The response regulator CheY from Tistlia consotensis poses a mixed chemical problem: the site in question combines hydrophobic side chains, exposed backbone and scattered charges. A binder has to cover the greasy parts while compensating any polar group that it cuts off from water.

The target sequence: MNEVAVVIADDDESQRREIAEFLDRLGVSHAEACDGGEAKKLFTEMQPKIVLLDMNMPKIDGVEAFRWMREQDSRAKIILMSGYMNRVREANESELGAFAVVEKPIPLRTLGQFIKNVLSGRVPA

The starting binder, a nanobody: EVQLVESGGGLVQAGGSLRLSCVASGISYISFLMAWYRQPPGNERDWVATIEFGRTEYADSVKGRFTVSRDNAKNTLYLQMNSLEPEDTATYYCWDGFLDIWGQGTLVTVSS

Predicted complex (target, then binder):
């Protein structure tokens, strides 16, 4: 099995690279996707515990990928990243089933704390 | 720096009601796994209620009397407490499952 801990799905190459380099420094395995189609493929193939999913990928592609992932009955913790928190709040995020929604750019300290908590088992499955 | 701030505690007579609030500040995020805990005087912190993706769960001792809810627009978690009993006297803490952080607590005292 080619499993990774984290899948990063973000069409912003700079943001994706920054997160990937951060995960490398933490010794956390990861794979990257630049669109929703790649994200779905990696989700299935790599069985990640954490998915960082950009809602800003072309149109609502990230939302479609998110809903598809939830239907797969994955126990993965899906974090939605958004540059438009006002729109996210208005859309009643409780219906999306995401673990959290975070404003971009995601603070790396916050991300590191979350990842550590999930991988150590401090966050309920 | 992210902080959770609870409010709404106070002194209330048995049978009364209170609504607690917990506001996340210091960072723009919405956590969909949050909970309320309480610590009675001289005792350990006990789980009260959890909300995850709109689903709610309650400790047996509070079922039917307490309701957890959230307002995503205000990034606020609520605990509506009805039919309060002296045994509900405790410091109530908000917990955020995204960052595994706690508020400083708000005291609820229920007099007989």
């Amino acid at each position: 099995m080619n499993e990774v801990a984290v899948v990063i799905a973000d069409d912003d190459e700079s943001q994706r690279r920054e997160i990937a380099e951060f995960l490398d420094r933490l010794g956390v395995s990861h794979a990257e996707a630049c669109d929703g189609g790649e994200a779905k493929k990696l989700f299935t193939e790599m069985q990640p515990k954490i998915v960082l999913l950009d809602m800003n990928m072309p149109k609502i592609d990230g939302v479609e990928a998110f809903r598809w992932m939830r239907e797969q009955d994955s126990r993965a913790k899906i974090i939605l990243m958004s540059g438009y928190m006002n729109r996210v709040r208005e859309a009643n995020e409780s219906e999306l089933g995401a673990f959290a929604v975070v404003e971009k750019p995601i603070p790396l300290r916050t991300l590191g704390q979350f990842i550590k908590n999930v991988l150590s088992g401090r966050v309920p499955a | 720096e992210v902080q959770l701030v609870e409010s709404g505690g106070g002194l209330v007579q048995a049978g009364g009601s209170l609504r607690l609030s917990c506001v996340a500040s210091g960072i723009s995020y919405i956590s969909f796994l949050m909970a309320w805990y309480r610590q009675p005087p001289g005792n350990e912190r006990d789980w009260v209620a959890t909300i995850e993706f709109g689903r709610t769960e309650y400790a047996d001792s509070v079922k039917g009397r307490f309701t957890v809810s959230r307002d995503n627009a205000k990034n606020t978690l609520y605990l509506q407490m009805n039919s309060l009993e002296p045994e509900d006297t405790a410091t109530y803490y908000c917990w955020d499952g995204f960052l595994d952080i706690w508020g400083q607590g708000t005291l609820v005292t229920v007099s007989s």

All structures here are modeled, and every effect on binding is a prediction rather than a measurement. Numbering runs sequentially along each chain, with no antibody scheme. Each candidate mutates the binder and is compared with the parent, the best design so far.

## Candidate 1: Ile30 and Phe53

The mutations are Ile30 to Leu, in the CDR1 loop, and Phe53 to Tyr, in CDR2. Ile30 rests against the target's helical Met85, Val88 and Arg89 and pairs backbones with its Val101. Phe53 covers the target loop from Gly97 to Phe99.

The pair is predicted to weaken binding greatly. No reliable pose emerges, so it is unclear whether the shifted branch or the added hydroxyl matters more.

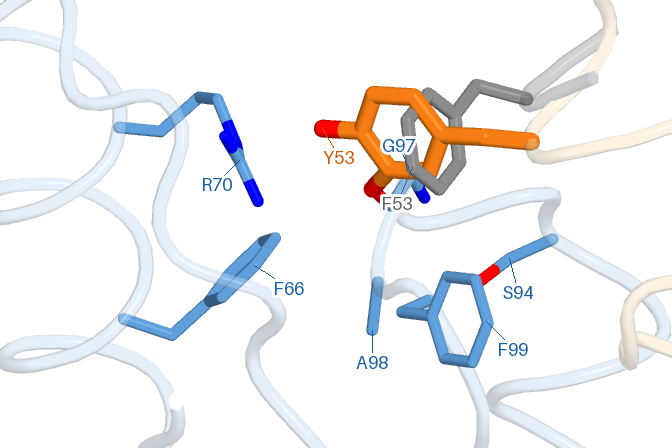
Phe53 to Tyr, with the old side chain gray, the new one orange and target residues, including Gly97, Ala98 and Phe99, blue. Here and below, any dashes link polar atoms that lie close in one sampled model; the text follows the consensus of the predictions, so the two can differ.

## Candidate 2: Phe32 and Gly97

Phe32 to Met changes a CDR1 ring that touches target Glu93 and Ala98 through Val101. Gly97 to Asp changes a CDR3 residue that grazes target Phe99 and Val123.

A weaker binder is expected. Its placement is uncertain, but losing a flat ring or bringing a charge near hydrophobic groups could each be costly.

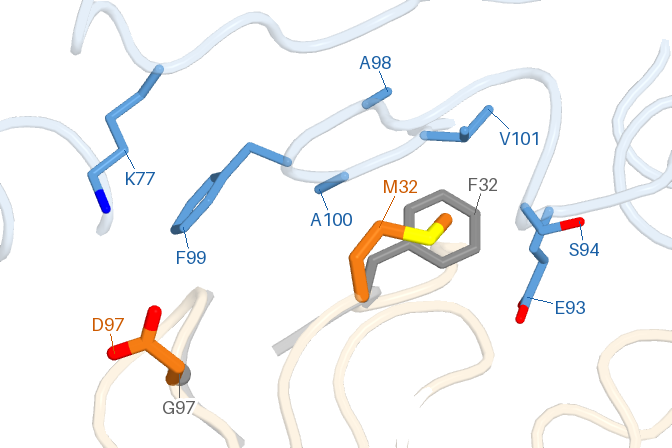
Phe32 to Met and Gly97 to Asp, with target Glu93, Phe99 and Val101.

## Candidate 3: Gly97 and Phe98

Gly97 to Tyr comes with Phe98 to Leu. While the glycine hardly reaches the target, Phe98 nestles among its Ile79, Phe99, Ala100, Val102, Thr110 and Phe114.

Predicted binding is much weaker, and the model cannot place the binder confidently. Leucine may underfill this pocket between strand and helix, or tyrosine may crowd its edge.

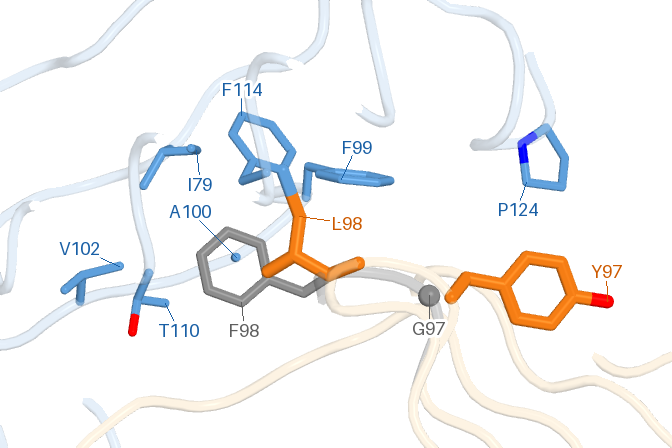
Phe98 to Leu and Gly97 to Tyr, with target Ile79, Phe99 and Phe114.

## Candidate 4: Glu52 and Phe53

Both mutations lie in CDR2: Glu52 to Arg and Phe53 to Asn. Glu52 has no steady partner, and Phe53 lies on target Gly97, Ala98 and Phe99.

This candidate is expected to be a much stronger binder and becomes the parent. Asn53 still touches target Gly97 and hydrogen bonds to the backbone of target Ala98, suggesting that a small amide suits this loop. Arg52 bonds to the backbone of target Ala125, though it sits near the like charge of target Lys77. Binder Leu99 also gains contact with target Phe114.

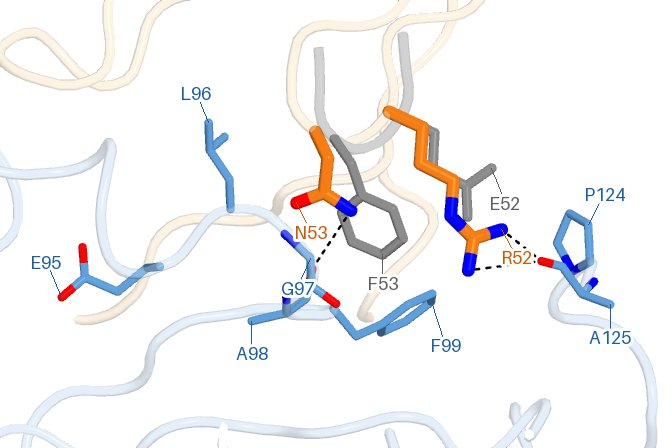
Phe53 to Asn and Glu52 to Arg, with target Gly97, Ala98 and Ala125.

## Candidate 5: Ile27 and Phe98

Ile27 to Met alters a CDR1 residue with no stable contact in this parent. Phe98 to His alters the ring seated against target Val102 and Phe114.

Together they are predicted to weaken binding sharply. There is no dependable pose, but histidine is smaller and more polar than phenylalanine, probably a poor match for a greasy pocket.

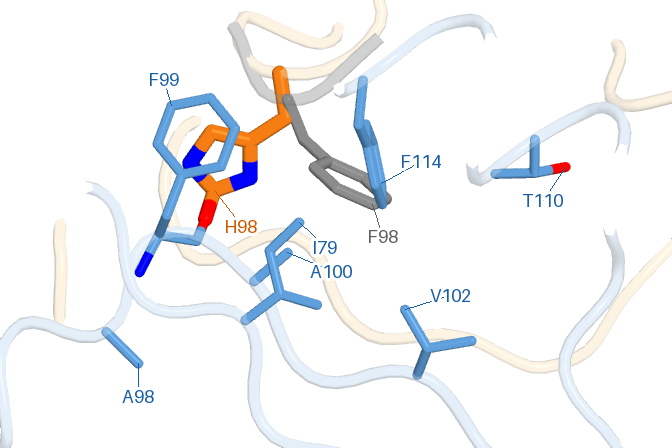
Phe98 to His, with target Ile79, Val102 and Phe114.

## Candidate 6: Ile30 and Phe32

Ile30 to Glu and Phe32 to Val replace residues whose backbones pair with target Val101 and Phe99, respectively.

The result is expected to be a far weaker binder. It docks differently, with Glu30 brushing target Phe99 and Val32 against target Pro124. The original hydrophobic side chains may be what holds the backbone pairing in place.

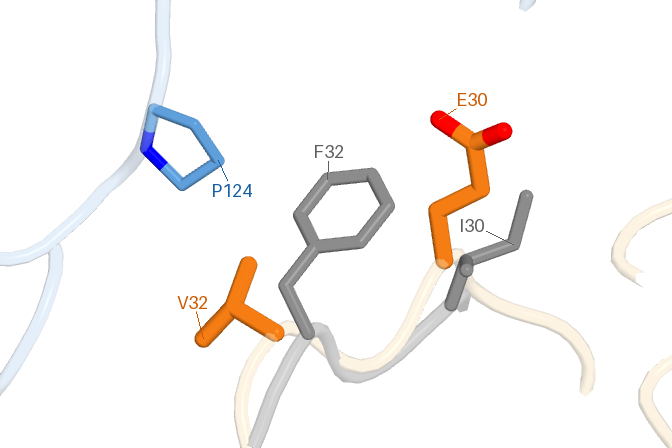
Phe32 to Val and Ile30 to Glu, with target Pro124 and the old binder laid onto the new pose.

## Candidate 7: Ile30 and Phe98

Next come Ile30 to Phe, beside target Met85 and Val88, and Phe98 to Glu, in the pocket lined by target Phe114.

A large loss of binding is predicted, with no convincing pose. Burying a carboxylate is generally expensive, though the bulkier ring at position 30 may contribute.

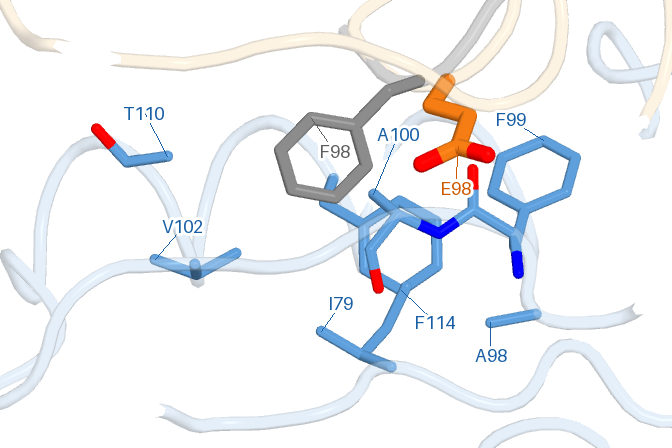
Phe98 to Glu, laid onto the earlier design's pose, with target Ile79, Val102 and Phe114.

## Candidate 8: Arg52 and Asp100

Arg52 to Glu reverts the residue that bonds to target Ala125 near Lys77. Asp100 to Asn neutralizes a CDR3 residue that touches target Asn117 and forms a salt bridge with target Arg122.

The pair is predicted to strengthen binding, and both mutations carry forward. Glu52 makes no lasting contact, and Asn100 stays against target Asn117 without the salt bridge. The binder's framework residues Tyr37 and Trp102 now meet target Pro124. That packing, or relief of the repulsion from target Lys77, may outweigh the lost bonds.

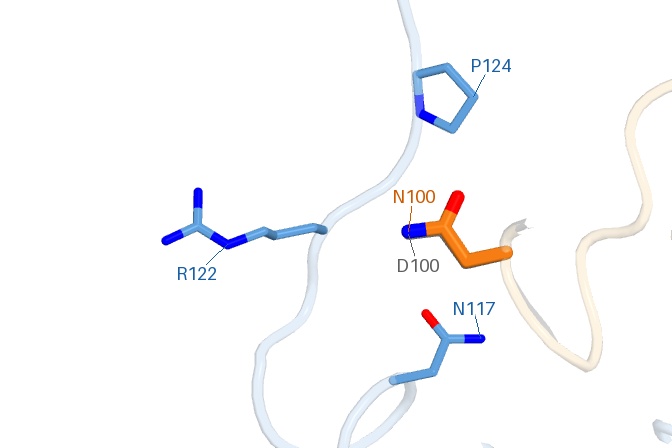
Asp100 to Asn, with target Asn117, Arg122 and Pro124.

## Candidate 9: Ser28 and Gly97

Ser28 to Asn is paired with Gly97 to Tyr. Ser28 hydrogen bonds to target Glu103 through both backbone and side chain, and in this parent the glycine's backbone bonds to target Asn117.

Binding is predicted to weaken greatly. Asn28 keeps its backbone bond but loses the other, while Tyr97 trades its bond for packing against target Phe99 and Val123. The added packing apparently cannot repay those losses.

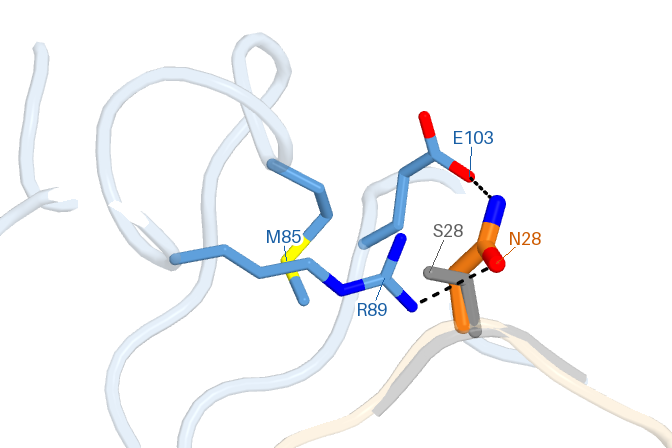
Ser28 to Asn, with target Met85, Arg89 and Glu103.

## Candidate 10: Asn53 and Gly97

Asn53 to Phe and Gly97 to Glu change residues that hydrogen bond to target Ala98 and Asn117, respectively.

This is expected to be a much weaker binder. Phe53 settles against target Asn92, Glu93 and Leu96, and Glu97 against target Phe99. Both hydrogen bonds disappear, which plausibly explains the decline.

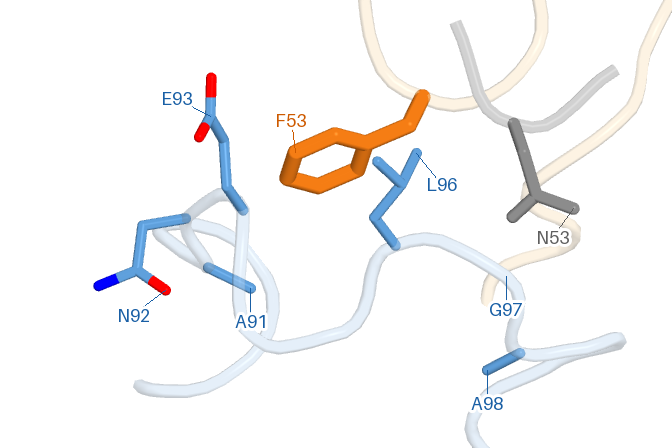
Asn53 to Phe, with target Asn92, Glu93 and Leu96.

## Candidate 11: Asn53 and Gly97 again

Asn53 to Gly and Gly97 to Met alter the same partners of target Ala98 and Asn117.

Far weaker binding is predicted, and the placement is unresolved. Glycine has no side chain to offer the target loop, and methionine may not fit the CDR3 turn.

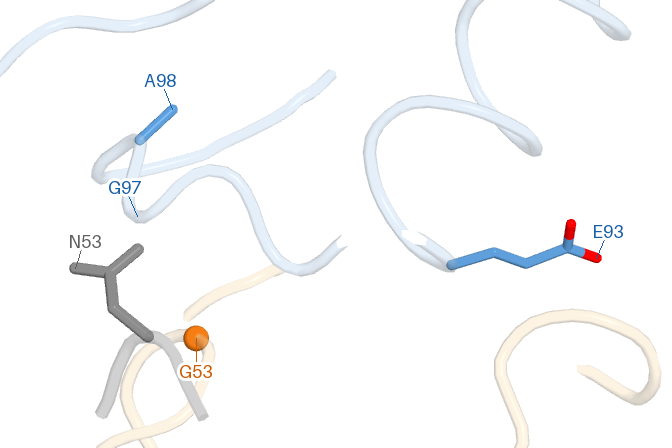
Asn53 to Gly, with target Glu93, Gly97 and Ala98.

## Candidate 12: Phe98 and Leu99

Phe98 to Ile changes the pocket residue, and Leu99 to Asn changes its neighbor, which leans on Gln113 and Phe114 in a target helix.

These mutations are predicted to weaken binding severely. No trustworthy pose shows why, but both reduce the hydrophobic surface available to target Phe114.

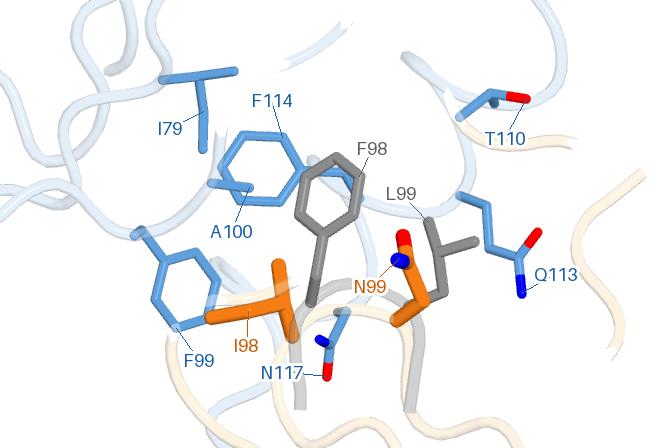
Phe98 to Ile and Leu99 to Asn, laid onto the earlier design's pose, with target Gln113, Phe114 and Asn117.

## Candidate 13: Ile30 and Trp95

Ile30 to Val shortens the side chain touching target Met85 and Val88. Trp95 to Val replaces a CDR3 ring lying on target Pro124.

A much weaker binder is expected. Val30 retains only the backbone bond to target Val101, and both Val95 and binder Tyr37 lose touch with the proline. Valine seems too short for either position, although their effects cannot be separated.

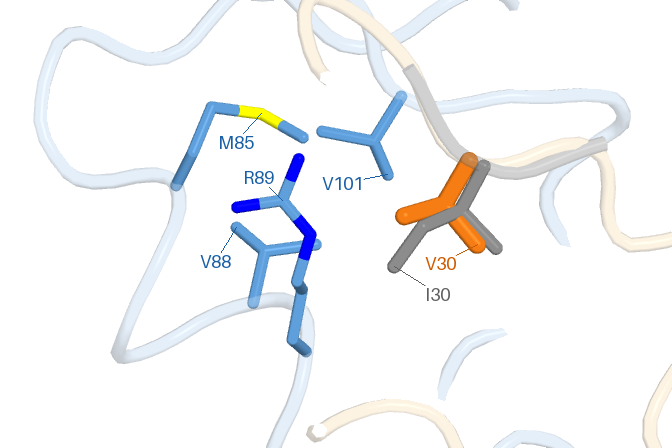
Ile30 to Val, with target Met85, Val88 and Val101.

## Candidate 14: Phe32 and Leu99

Phe32 to Lys affects the contact with target Ala98 through Val101, and Leu99 to Gln the one with target Gln113 and Phe114.

Predicted binding falls steeply, and no clear pose remains. Polar side chains probably cover these largely nonpolar patches poorly.

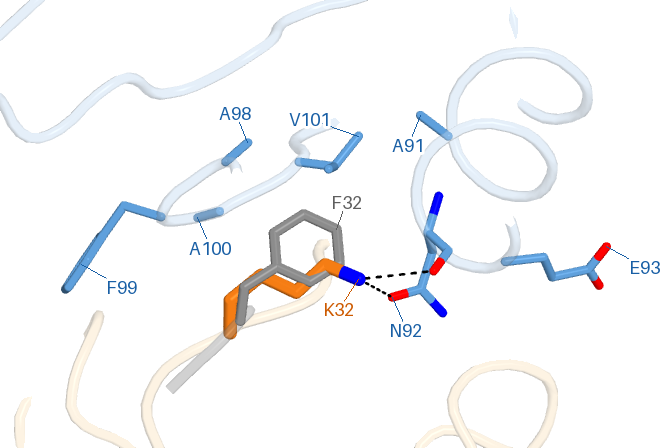
Phe32 to Lys, with target Glu93, Ala98 and Val101.

## Candidate 15: Ile30 and Leu99

Here Ile30 to Arg, facing target Met85 and Val88, joins Leu99 to Gln, facing target Phe114.

The combination is predicted to weaken binding greatly. The geometry is uncertain, but two hydrophobic side chains are gone, and arginine could be repelled by target Arg89.

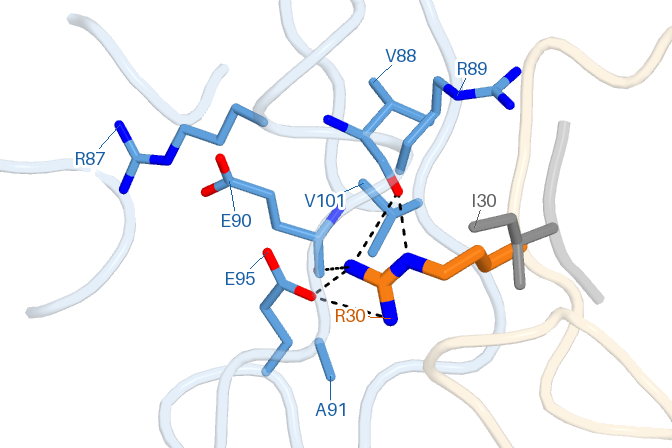
Ile30 to Arg, with target Val88, Arg89 and Val101.

## Candidate 16: Phe32 and Leu33

Phe32 to Asp and Leu33 to Val change adjacent CDR1 residues that both touch target Phe99.

This candidate is expected to be a far weaker binder and cannot be docked with confidence. A short, charged aspartate is unlikely to replace the ring's packing, and valine has less reach than leucine.

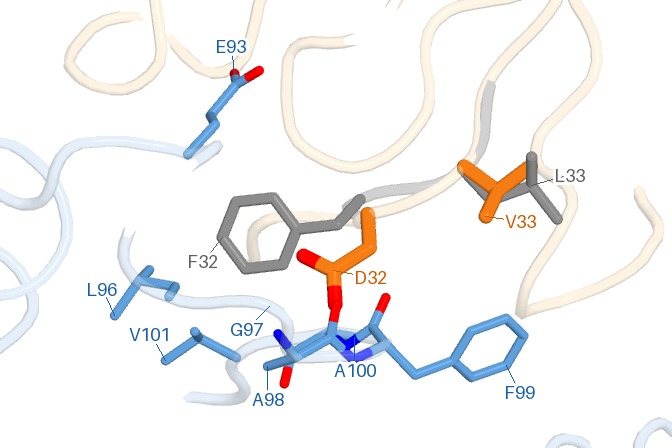
Phe32 to Asp and Leu33 to Val, laid onto the earlier design's pose, with target Glu93, Phe99 and Val101.

## Candidate 17: Gly97 and Phe98

Gly97 to Met accompanies Phe98 to Leu. Both original backbones bond to target Asn117, and the ring contacts target Phe99, Ala100, Val102 and Phe114.

Binding is predicted to be much weaker, with no settled pose. As in candidate 3, crowding at position 97 and an underfilled pocket are both possible causes.

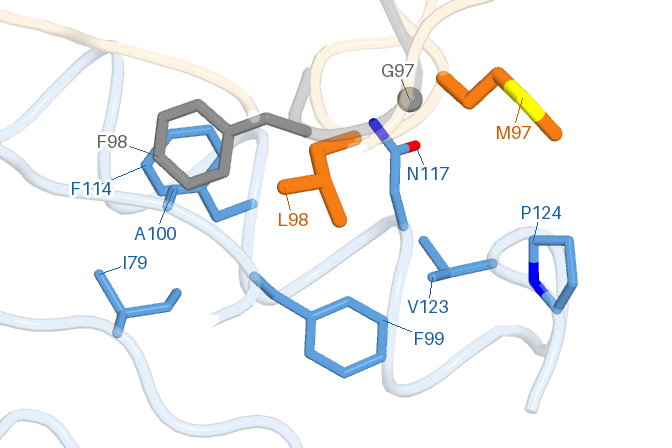
Phe98 to Leu and Gly97 to Met, with target Phe99, Phe114 and Asn117.

## What this target wants

The best design is candidate 8, which differs from the start by Phe53 to Asn and Asp100 to Asn. It is expected to be a much stronger binder than the start, although its modeled interface is only moderately confident.

Its sequence: EVQLVESGGGLVQAGGSLRLSCVASGISYISFLMAWYRQPPGNERDWVATIENGRTEYADSVKGRFTVSRDNAKNTLYLQMNSLEPEDTATYYCWDGFLNIWGQGTLVTVSS

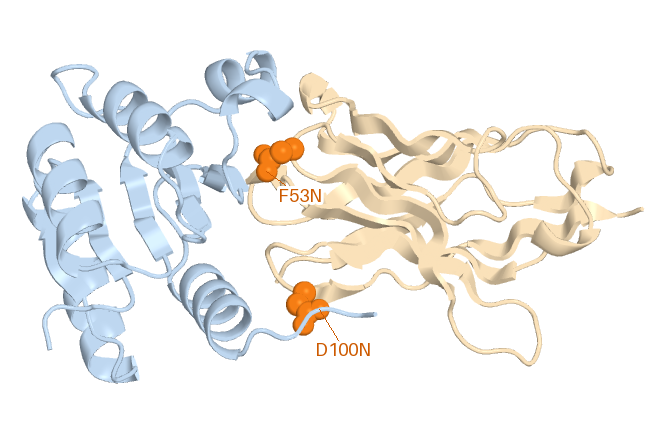
The final complex, with the target pale blue, the binder pale orange and the side chains that differ from the start as orange spheres.

Because mutations always come in pairs here, preferences at single positions are inferences. The predictions favor a CDR1 that pairs backbones with the target through Ser28, Ile30 and Phe32, with a small hydroxyl, a branched hydrophobe and an aromatic ring as side chains. In CDR3 they favor tiny Gly97, aromatic Phe98 in the pocket and hydrophobic Leu99 against the helix. The binder's Trp95, Tyr37 and Trp102 gather their rings around target Pro124.

At the edges, the predictions favor neutral amides at binder positions 53 and 100, and do not require a salt bridge to target Arg122. They argue against adding a side chain at binder position 97, giving up phenylalanine at 32 or 98, or putting charge on the hydrophobic patches. Even conservative replacements for Ile30 appear only in candidates predicted to bind far more weakly.